# Binding the toxin HigB-2 with a minibinder

The binder covers a surface of the toxin HigB-2 that runs from the edge of its N-terminal strand, across a largely hydrophobic sheet face, to its C-terminal helix. The 71-residue minibinder lays a strand along that edge and brings its second and third helices against the rest.

Target sequence: MVIIETSIFTKKIAAILNDDEYRELQTVLVKMPDAGEIIQGSGGIRKIRWGASGRGKRGGARIIYYWATSHNQIFMLFAYAKNERDNLTKEQLSLLREVVVAEFKNER

Starting binder: SEYIRIILDPDNISEEARRVLSPSRIGAIFALAAALQLPIEKGPSPEVIAEAKARLKAYFDFRERLRKAAQ

The predicted pose of the binder on its target:
Amino acid sequence: MVIIETSIFTKKIAAILNDDEYRELQTVLVKMPDAGEIIQGSGGIRKIRWGASGRGKRGGARIIYYWATSHNQIFMLFAYAKNERDNLTKEQLSLLREVVVAEFKNER
Amino acid sequence: SEYIRIILDPDNISEEARRVLSPSRIGAIFALAAALQLPIEKGPSPEVIAEAKARLKAYFDFRERLRKAAQ
């Protein structure tokens, strides 16, 4: 399993989780890449909640990722703190779905 | 549970990343991340929005070149 992230994601997640918390998340996703819930209309992008110090706390992270099953790859796309953000807009969902379909579902 | 972690820097894509990811896949990752940054309630700067739109456009332009080259 390969975990791929951007340098922007790396900086963001480090501001929300400590190294051990993020390593635990990576380990869980490697063993259980479907642990996150699919975001409806995204074409298969997933969201998982992960606690900061003290499990189940509402002050944890929200992680948006994509699991490319045919290549054993997990793309860590975005991270934010609990109250930082509302739901994705219809425009964002449309853009996400368009990229996912073009890259991962229409390769022939 | 061993895994490989790859960090993509838009200014310097590593040899390891290029060995694992095609150019279109690298472009797609940046495009997906960019779409997720648009729009946030505290609002990314106009520069962040412009960069996000540029990455989406670049990805789809690249996909079109690949499609035409395969004809």

All structures and binding effects described here are computed, not measured. Each variant is compared with the baseline, the best design so far. Swaps are always in the binder, and target residues are labelled as such.

## 1. L32G and F60M

L32, in the second helix, rests against target L77, L96 and V99. F60, in the third, meets target E98 and V99. Computation places the double swap far below the baseline.

G32 only grazes target L96 and V99, and M60 shifts to target A102. Glycine probably leaves a hydrophobic cavity and loosens the helix, though the two effects cannot be separated. Neither swap is kept.

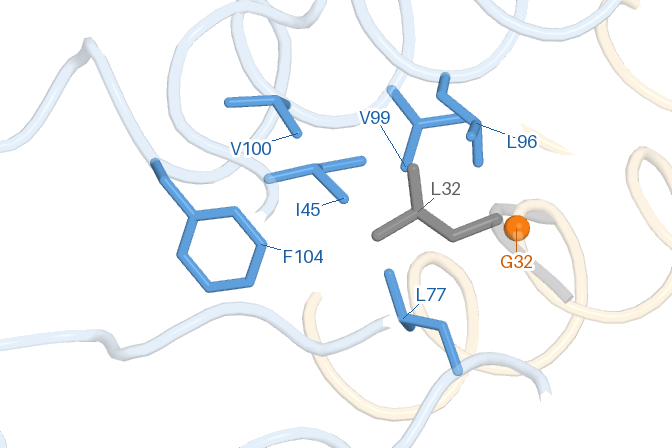
L32G, with the old residue in gray, the new in orange, and target L77, L96 and V99 among the residues in blue. Here and below, any dashes link polar atoms that lie close in one sampled model; the discussion ignores those that don't recur across predictions.

## 2. I4V and L8V

Both positions lie in the binder's strand. I4 forms backbone hydrogen bonds with target M1 and I3, and L8 does so with target E5 and S7 while touching target I4. The variant is predicted to be about as able to bind as the baseline.

The backbone bonds survive, and V8 also reaches target T6. Valine suits strands, which likely helps preserve the pairing. The baseline stands.

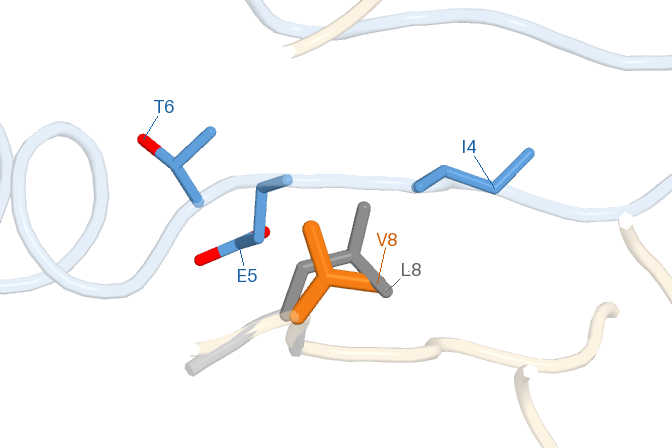
L8V beside target I4, E5 and T6.

## 3. I4R and A35M

The side chain of binder I4 lies against target V2. A35, in the second helix, touches target L96 and has a backbone hydrogen bond to target Q92. These swaps are expected to make a stronger binder.

R4 keeps the strand contacts. M35 gives up the bond to target Q92 but covers target L95 and L96, while L32 gains target V100. Fuller hydrophobic contact with the target helix is a plausible cause, although neither swap is tested alone. Both enter the baseline.

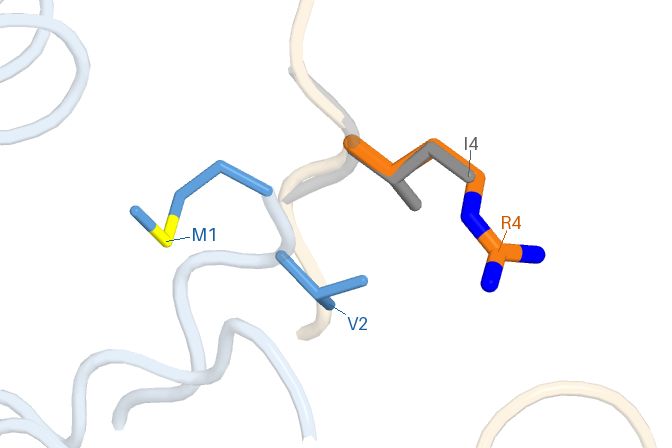
I4R next to target M1 and V2.

## 4. S24E and R63E

S24, in the second helix, hydrogen-bonds to target E103. R63, in the third, leans on target A102 and bonds to its backbone. This variant is modelled as a weaker binder than the baseline.

E24 hardly reaches target E103, E63 has no lasting contact, and Y59 loses its own bond to target E103. Adding negative charges around a glutamate probably disrupts this polar cluster. The swaps are dropped.

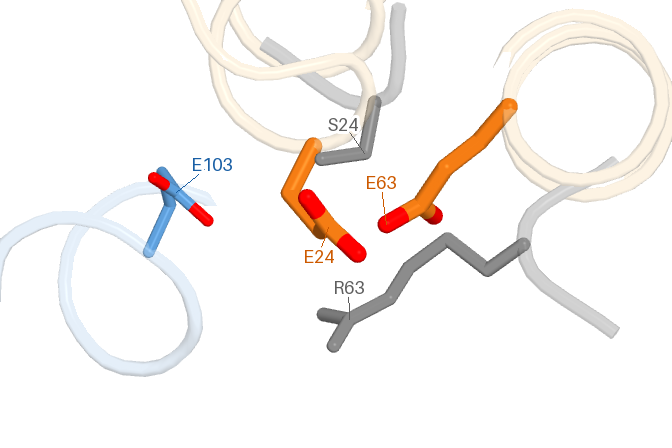
S24E and R63E with target E103, the old binder overlaid on the new pose.

## 5. L8V and L21E

L8 touches target I4, and the loop residue L21 sits against target I4 and F75. Here the prediction is that binding goes down.

V8 trades target I4 for target T6. E21 keeps its neighbours and adds a hydrogen bond to target Q73, but R25 loses target F75. Since L8V is tolerated in variant 2, suspicion falls on L21E: one hydrogen bond may not repay the cost of placing a charge on a hydrophobic patch. The baseline stands.

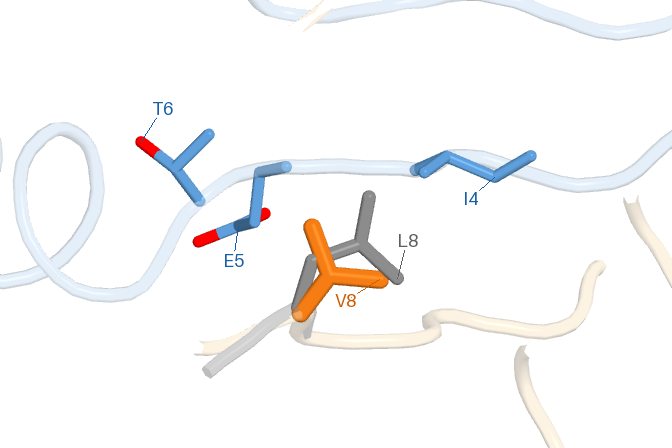
L8V along target I4, E5 and T6.

## 6. R25Y and E41R

In the second helix, R25 lies against target H71, F75 and F104, hydrogen-bonds to target Q73, and forms salt bridges with target E103 and E107. E41 has no stable partner. The computed outcome is essentially no change.

Y25 keeps the contacts with the rings but loses the polar bonds, and R41 only brushes target D86. Aromatic packing, along with a new salt bridge from R63 to target E103, may offset the loss. Neither swap is kept.

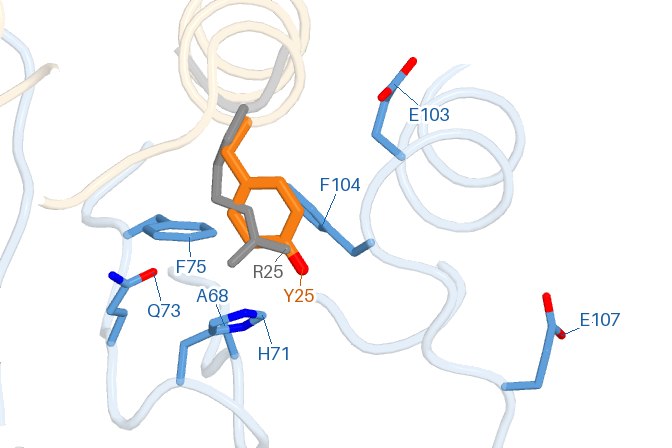
R25Y among target H71, Q73, F75, E103 and F104.

## 7. L36F

L36, in the second helix, nestles among target I64, L77, F78 and L96. Modelling puts L36F below the baseline.

F36 retains these neighbours and adds target L88, while I49 loses target E91. A larger residue need not fit better: the rigid ring probably suits this pocket less well than leucine does. Leucine stays.

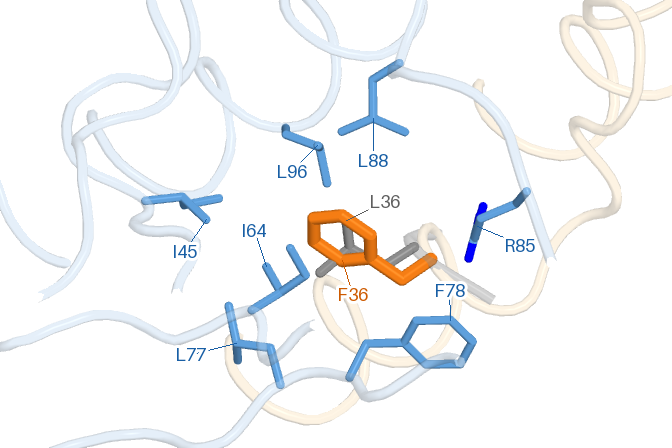
L36F surrounded by target I64, L77, F78, L88 and L96.

## 8. D9N

D9, in the loop after the strand, makes only glancing contact with target S7. D9N is predicted to leave the binder about as able to bind.

N9 is just as peripheral, which suggests that the charge here matters little. The swap is not carried forward.

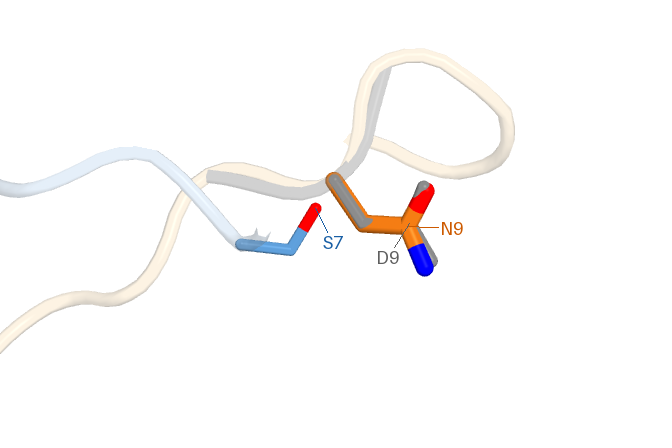
D9N near target S7.

## 9. L32V and I40W

L32 contacts target L77, L96, V99 and V100, and I40, further along the helix, touches target F78. Swapping in both is expected to give an equally good binder.

V32 loses only target V100, and W40 exchanges target F78 for target Q92. Valine seems to preserve enough of the hydrophobic contact, though compensation by tryptophan cannot be excluded. The baseline is unchanged.

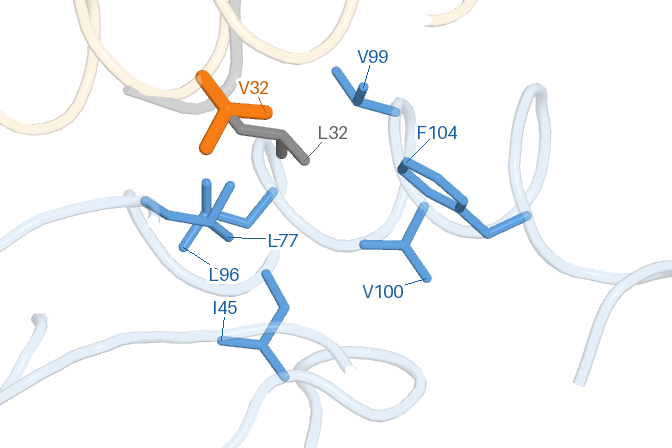
L32V facing target L77, L96, V99 and V100.

## 10. R4F and R25D

R4 pairs with the target strand and touches target V2. R25 lies over target H71, F75 and F104, with salt bridges to target E103 and E107. The variant is a much weaker binder in the prediction.

F4 keeps the backbone pairing but loses target V2. D25 loses the ring contacts and salt bridges and sets a negative charge beside target E103. Lost packing and repulsion likely explain much of the drop, although R4F may contribute. Both are discarded.

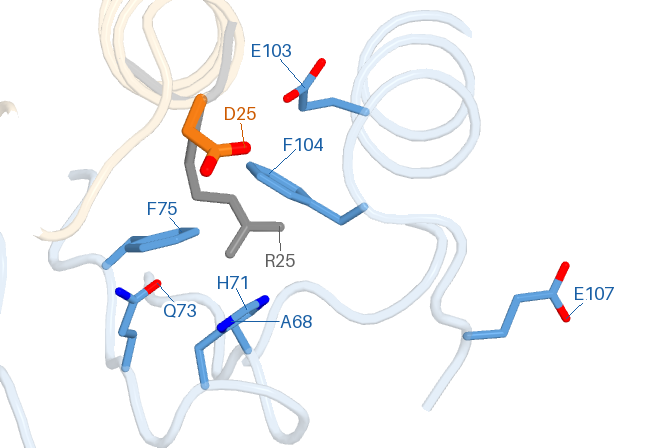
R25D with target H71, F75, E103, F104 and E107.

## 11. I7V and M35L

I7, in the strand, touches target E5 and S7, while M35 covers target L95 and L96. The computed call is that binding is flat.

Both new residues keep the same partners, so these sites appear to accept similar aliphatic side chains. The baseline keeps I7 and M35.

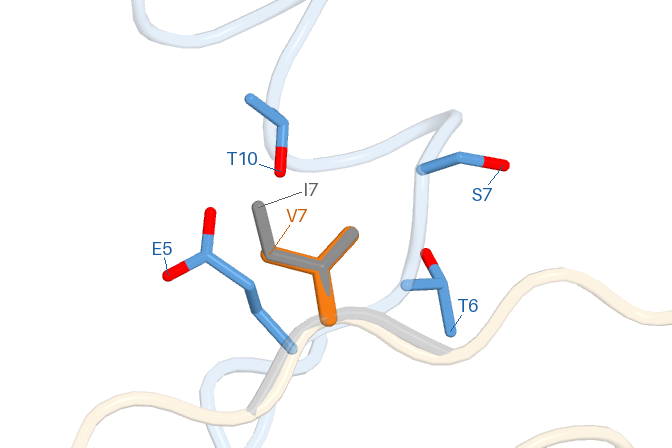
I7V beside target E5, T6, S7 and T10.

## 12. I29M

I29, in the second helix, meets target I4 and F75. With methionine in its place, the predicted outcome is no real change.

M29 additionally reaches target E5, T6 and L77. The wider contact brings no evident benefit, perhaps because ordering a flexible side chain has a cost. Isoleucine stays.

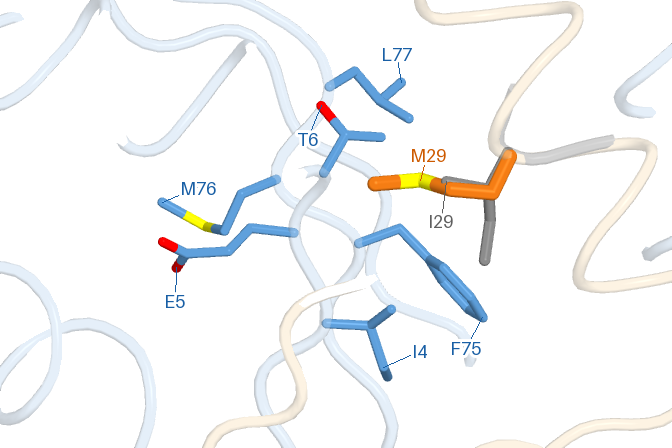
I29M with target I4, E5, T6, F75 and L77.

## 13. S1Q and K42L

S1, at the binder's N-terminus, skims target T27 and K31. K42, late in the second helix, skims target D86. Computation places this pair above the baseline.

Neither new residue holds a steady contact with the target, although I49 gains target Q92. The contacts do not readily explain the improvement. Both swaps join the baseline.

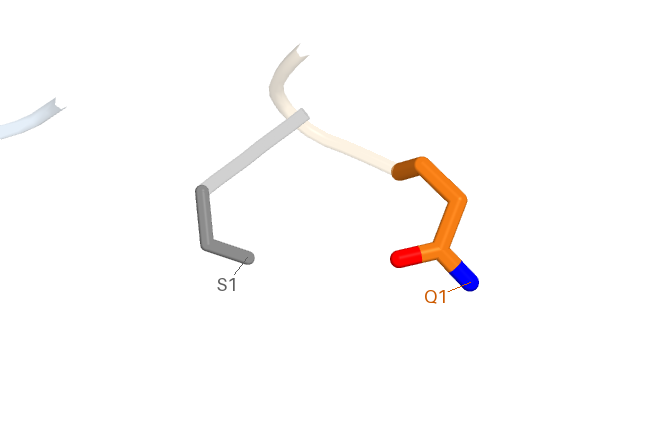
S1Q, with the old binder overlaid on the new pose and no target residue near enough to draw.

## 14. R4I and R25K

R4 touches target V2. R25 lies against target F75 and F104, bonds to target Q73 and forms a salt bridge with target E103. The variant is expected to bind about as well as the baseline.

Binder I4 preserves the strand contacts. K25 loses the bond to target Q73 but keeps the packing and moves its salt bridge to target E107, so lysine seems an adequate substitute. The harmless return to isoleucine also hints that A35M matters more in variant 3. Neither swap is kept.

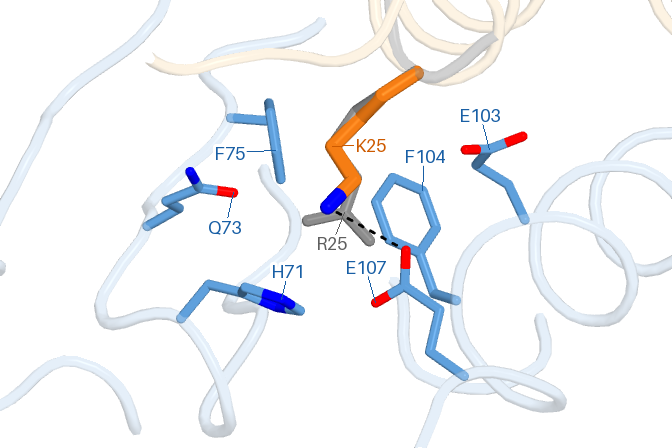
R25K among target Q73, F75, E103, F104 and E107.

## 15. E2Y and Y3W

In the opening loop, E2 scarcely meets target V30. Y3 contacts target M1, I3, Q26 and V30, with a hydrogen bond to that glutamine. These swaps are predicted to yield an equally good binder.

Y2 finds no stable partner. W3 loses the hydrogen bond and target M1 but gains target R23 and T27, plausibly an even trade. The baseline stands.

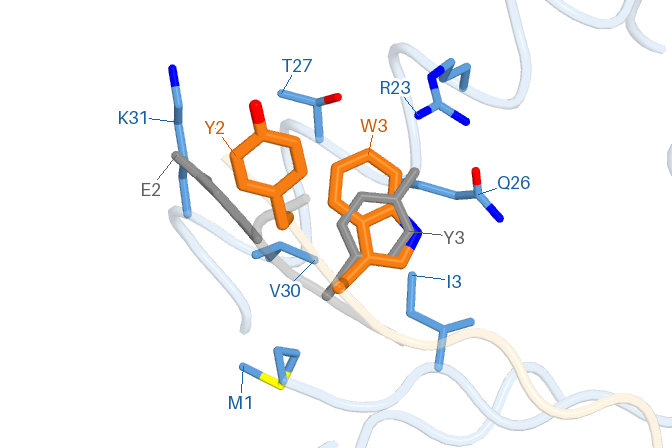
E2Y and Y3W near target I3, R23, Q26, T27 and V30.

## 16. V20L and L36Y

V20, in the first helix, makes a backbone hydrogen bond to target Q73. L36 occupies the pocket of target I64, L77, F78 and L96. This variant is modelled as a far weaker binder.

Both L20 and R25 lose their bonds to target Q73, Y36 exchanges target L77 for target L88, and I49 loses target E91 and Q92. As with L36F, a ring probably fits poorly, and burying a hydroxyl may add a penalty. V20L may share the blame, and both are dropped.

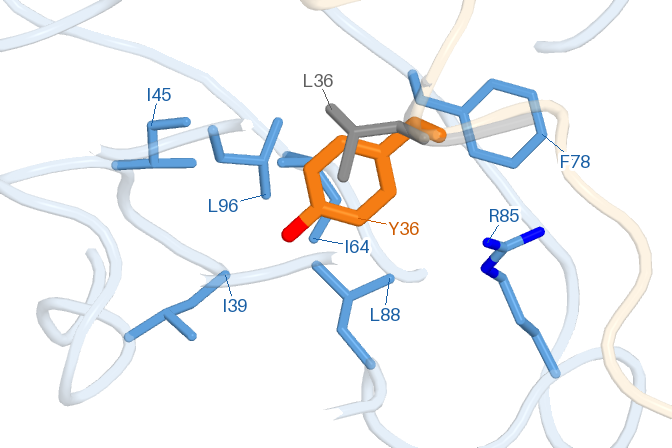
L36Y among target I64, F78, L88 and L96.

## 17. S24A

S24 hydrogen-bonds to target E103. The prediction for S24A is that binding stays level.

Alanine cannot make that bond, and hydrogen bonds from R25 and Y59 to target E103 also disappear. These bonds seem to add little, perhaps because water competes for them. The decline in variant 4 therefore more likely reflects added negative charge or the loss of R63. Serine stays.

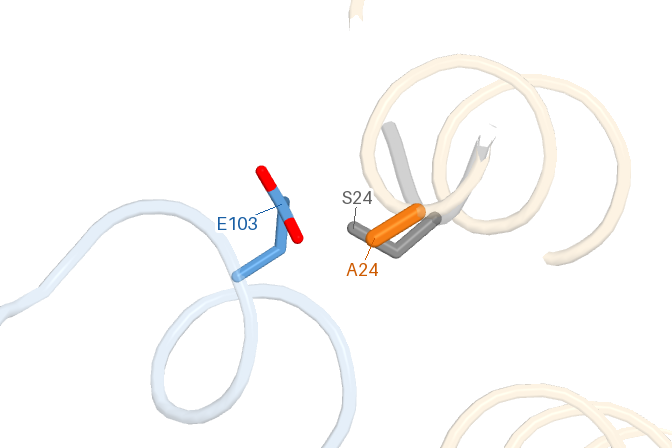
S24A beside target E103.

## 18. L56M

L56, in the third helix, touches target E98. When it becomes methionine, the computed outcome is no appreciable change.

M56 extends to target L95 and V99 as well. As at position 29, extra reach may be offset by flexibility. The swap is not kept.

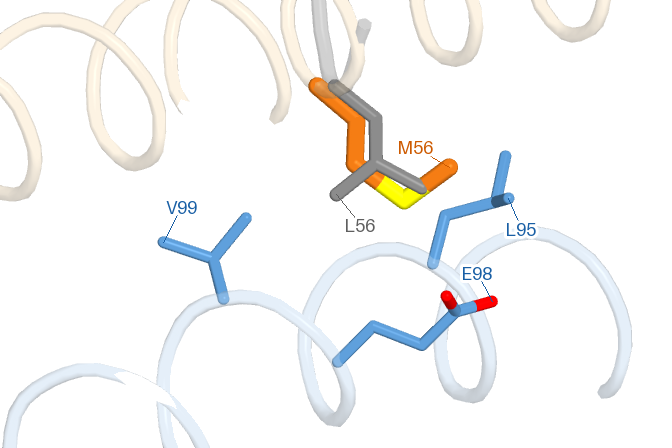
L56M facing target L95, E98 and V99.

## 19. P39F

P39, in the second helix, only brushes target L88 and Q92. Modelling ranks P39F above the baseline.

F39 lies against target Q92, L95 and L96. Nearby, I40 gains target Y80, and E41 gains target F78 and a salt bridge to target K12, while I49 loses target Q92. The ring probably covers hydrophobic surface that proline leaves open, and removing proline may let the helix settle. The swap is kept.

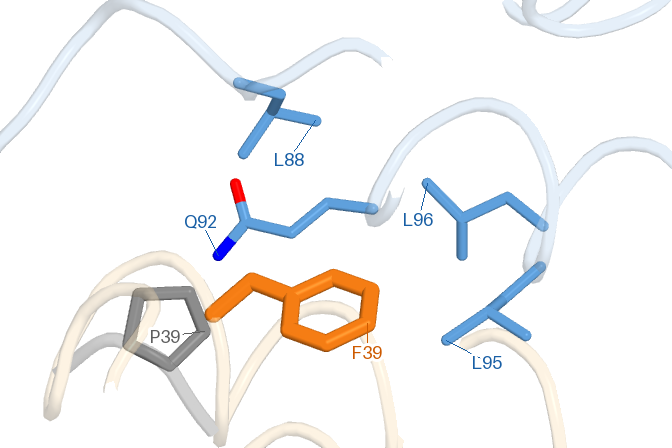
P39F with target L88, Q92, L95 and L96.

## The resulting design

The best design is variant 19, which carries S1Q, I4R, A35M, P39F and K42L. It is predicted to bind far better than the start, and its interface is modelled with confidence.

Final binder: QEYRRIILDPDNISEEARRVLSPSRIGAIFALAAMLQLFIELGPSPEVIAEAKARLKAYFDFRERLRKAAQ

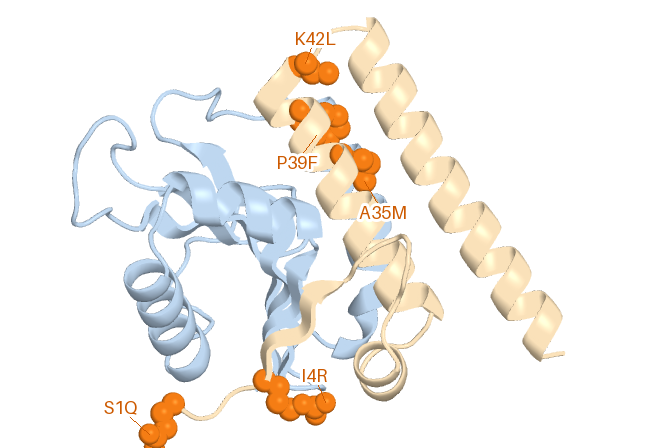
The final complex, with the target in pale blue, the binder in pale orange and the side chains that differ from the start as orange spheres.

## What HigB-2 wants from a binder

The predictions favor a strand paired with the target's N-terminal edge through binder positions 4, 6 and 8. These bonds use the backbone, leaving some freedom in side chains: position 4 accepts isoleucine, valine or arginine.

The second helix carries the hydrophobic center of the interface. The favored residues are leucine or valine at 32, methionine or leucine at 35, leucine at 36 and phenylalanine at 39, all gathered around target L96. Position 25 does best with a long cationic or aromatic side chain that can lie against target F75 and F104. Glutamine at 1 and leucine at 42 are favored as a pair, for unclear reasons.

The predictions argue against an aromatic ring at 36. On the evidence of paired swaps, they also disfavor glycine at 32, glutamate on the hydrophobic patch at 21, and acidic residues at 24, 25 and 63, around target E103.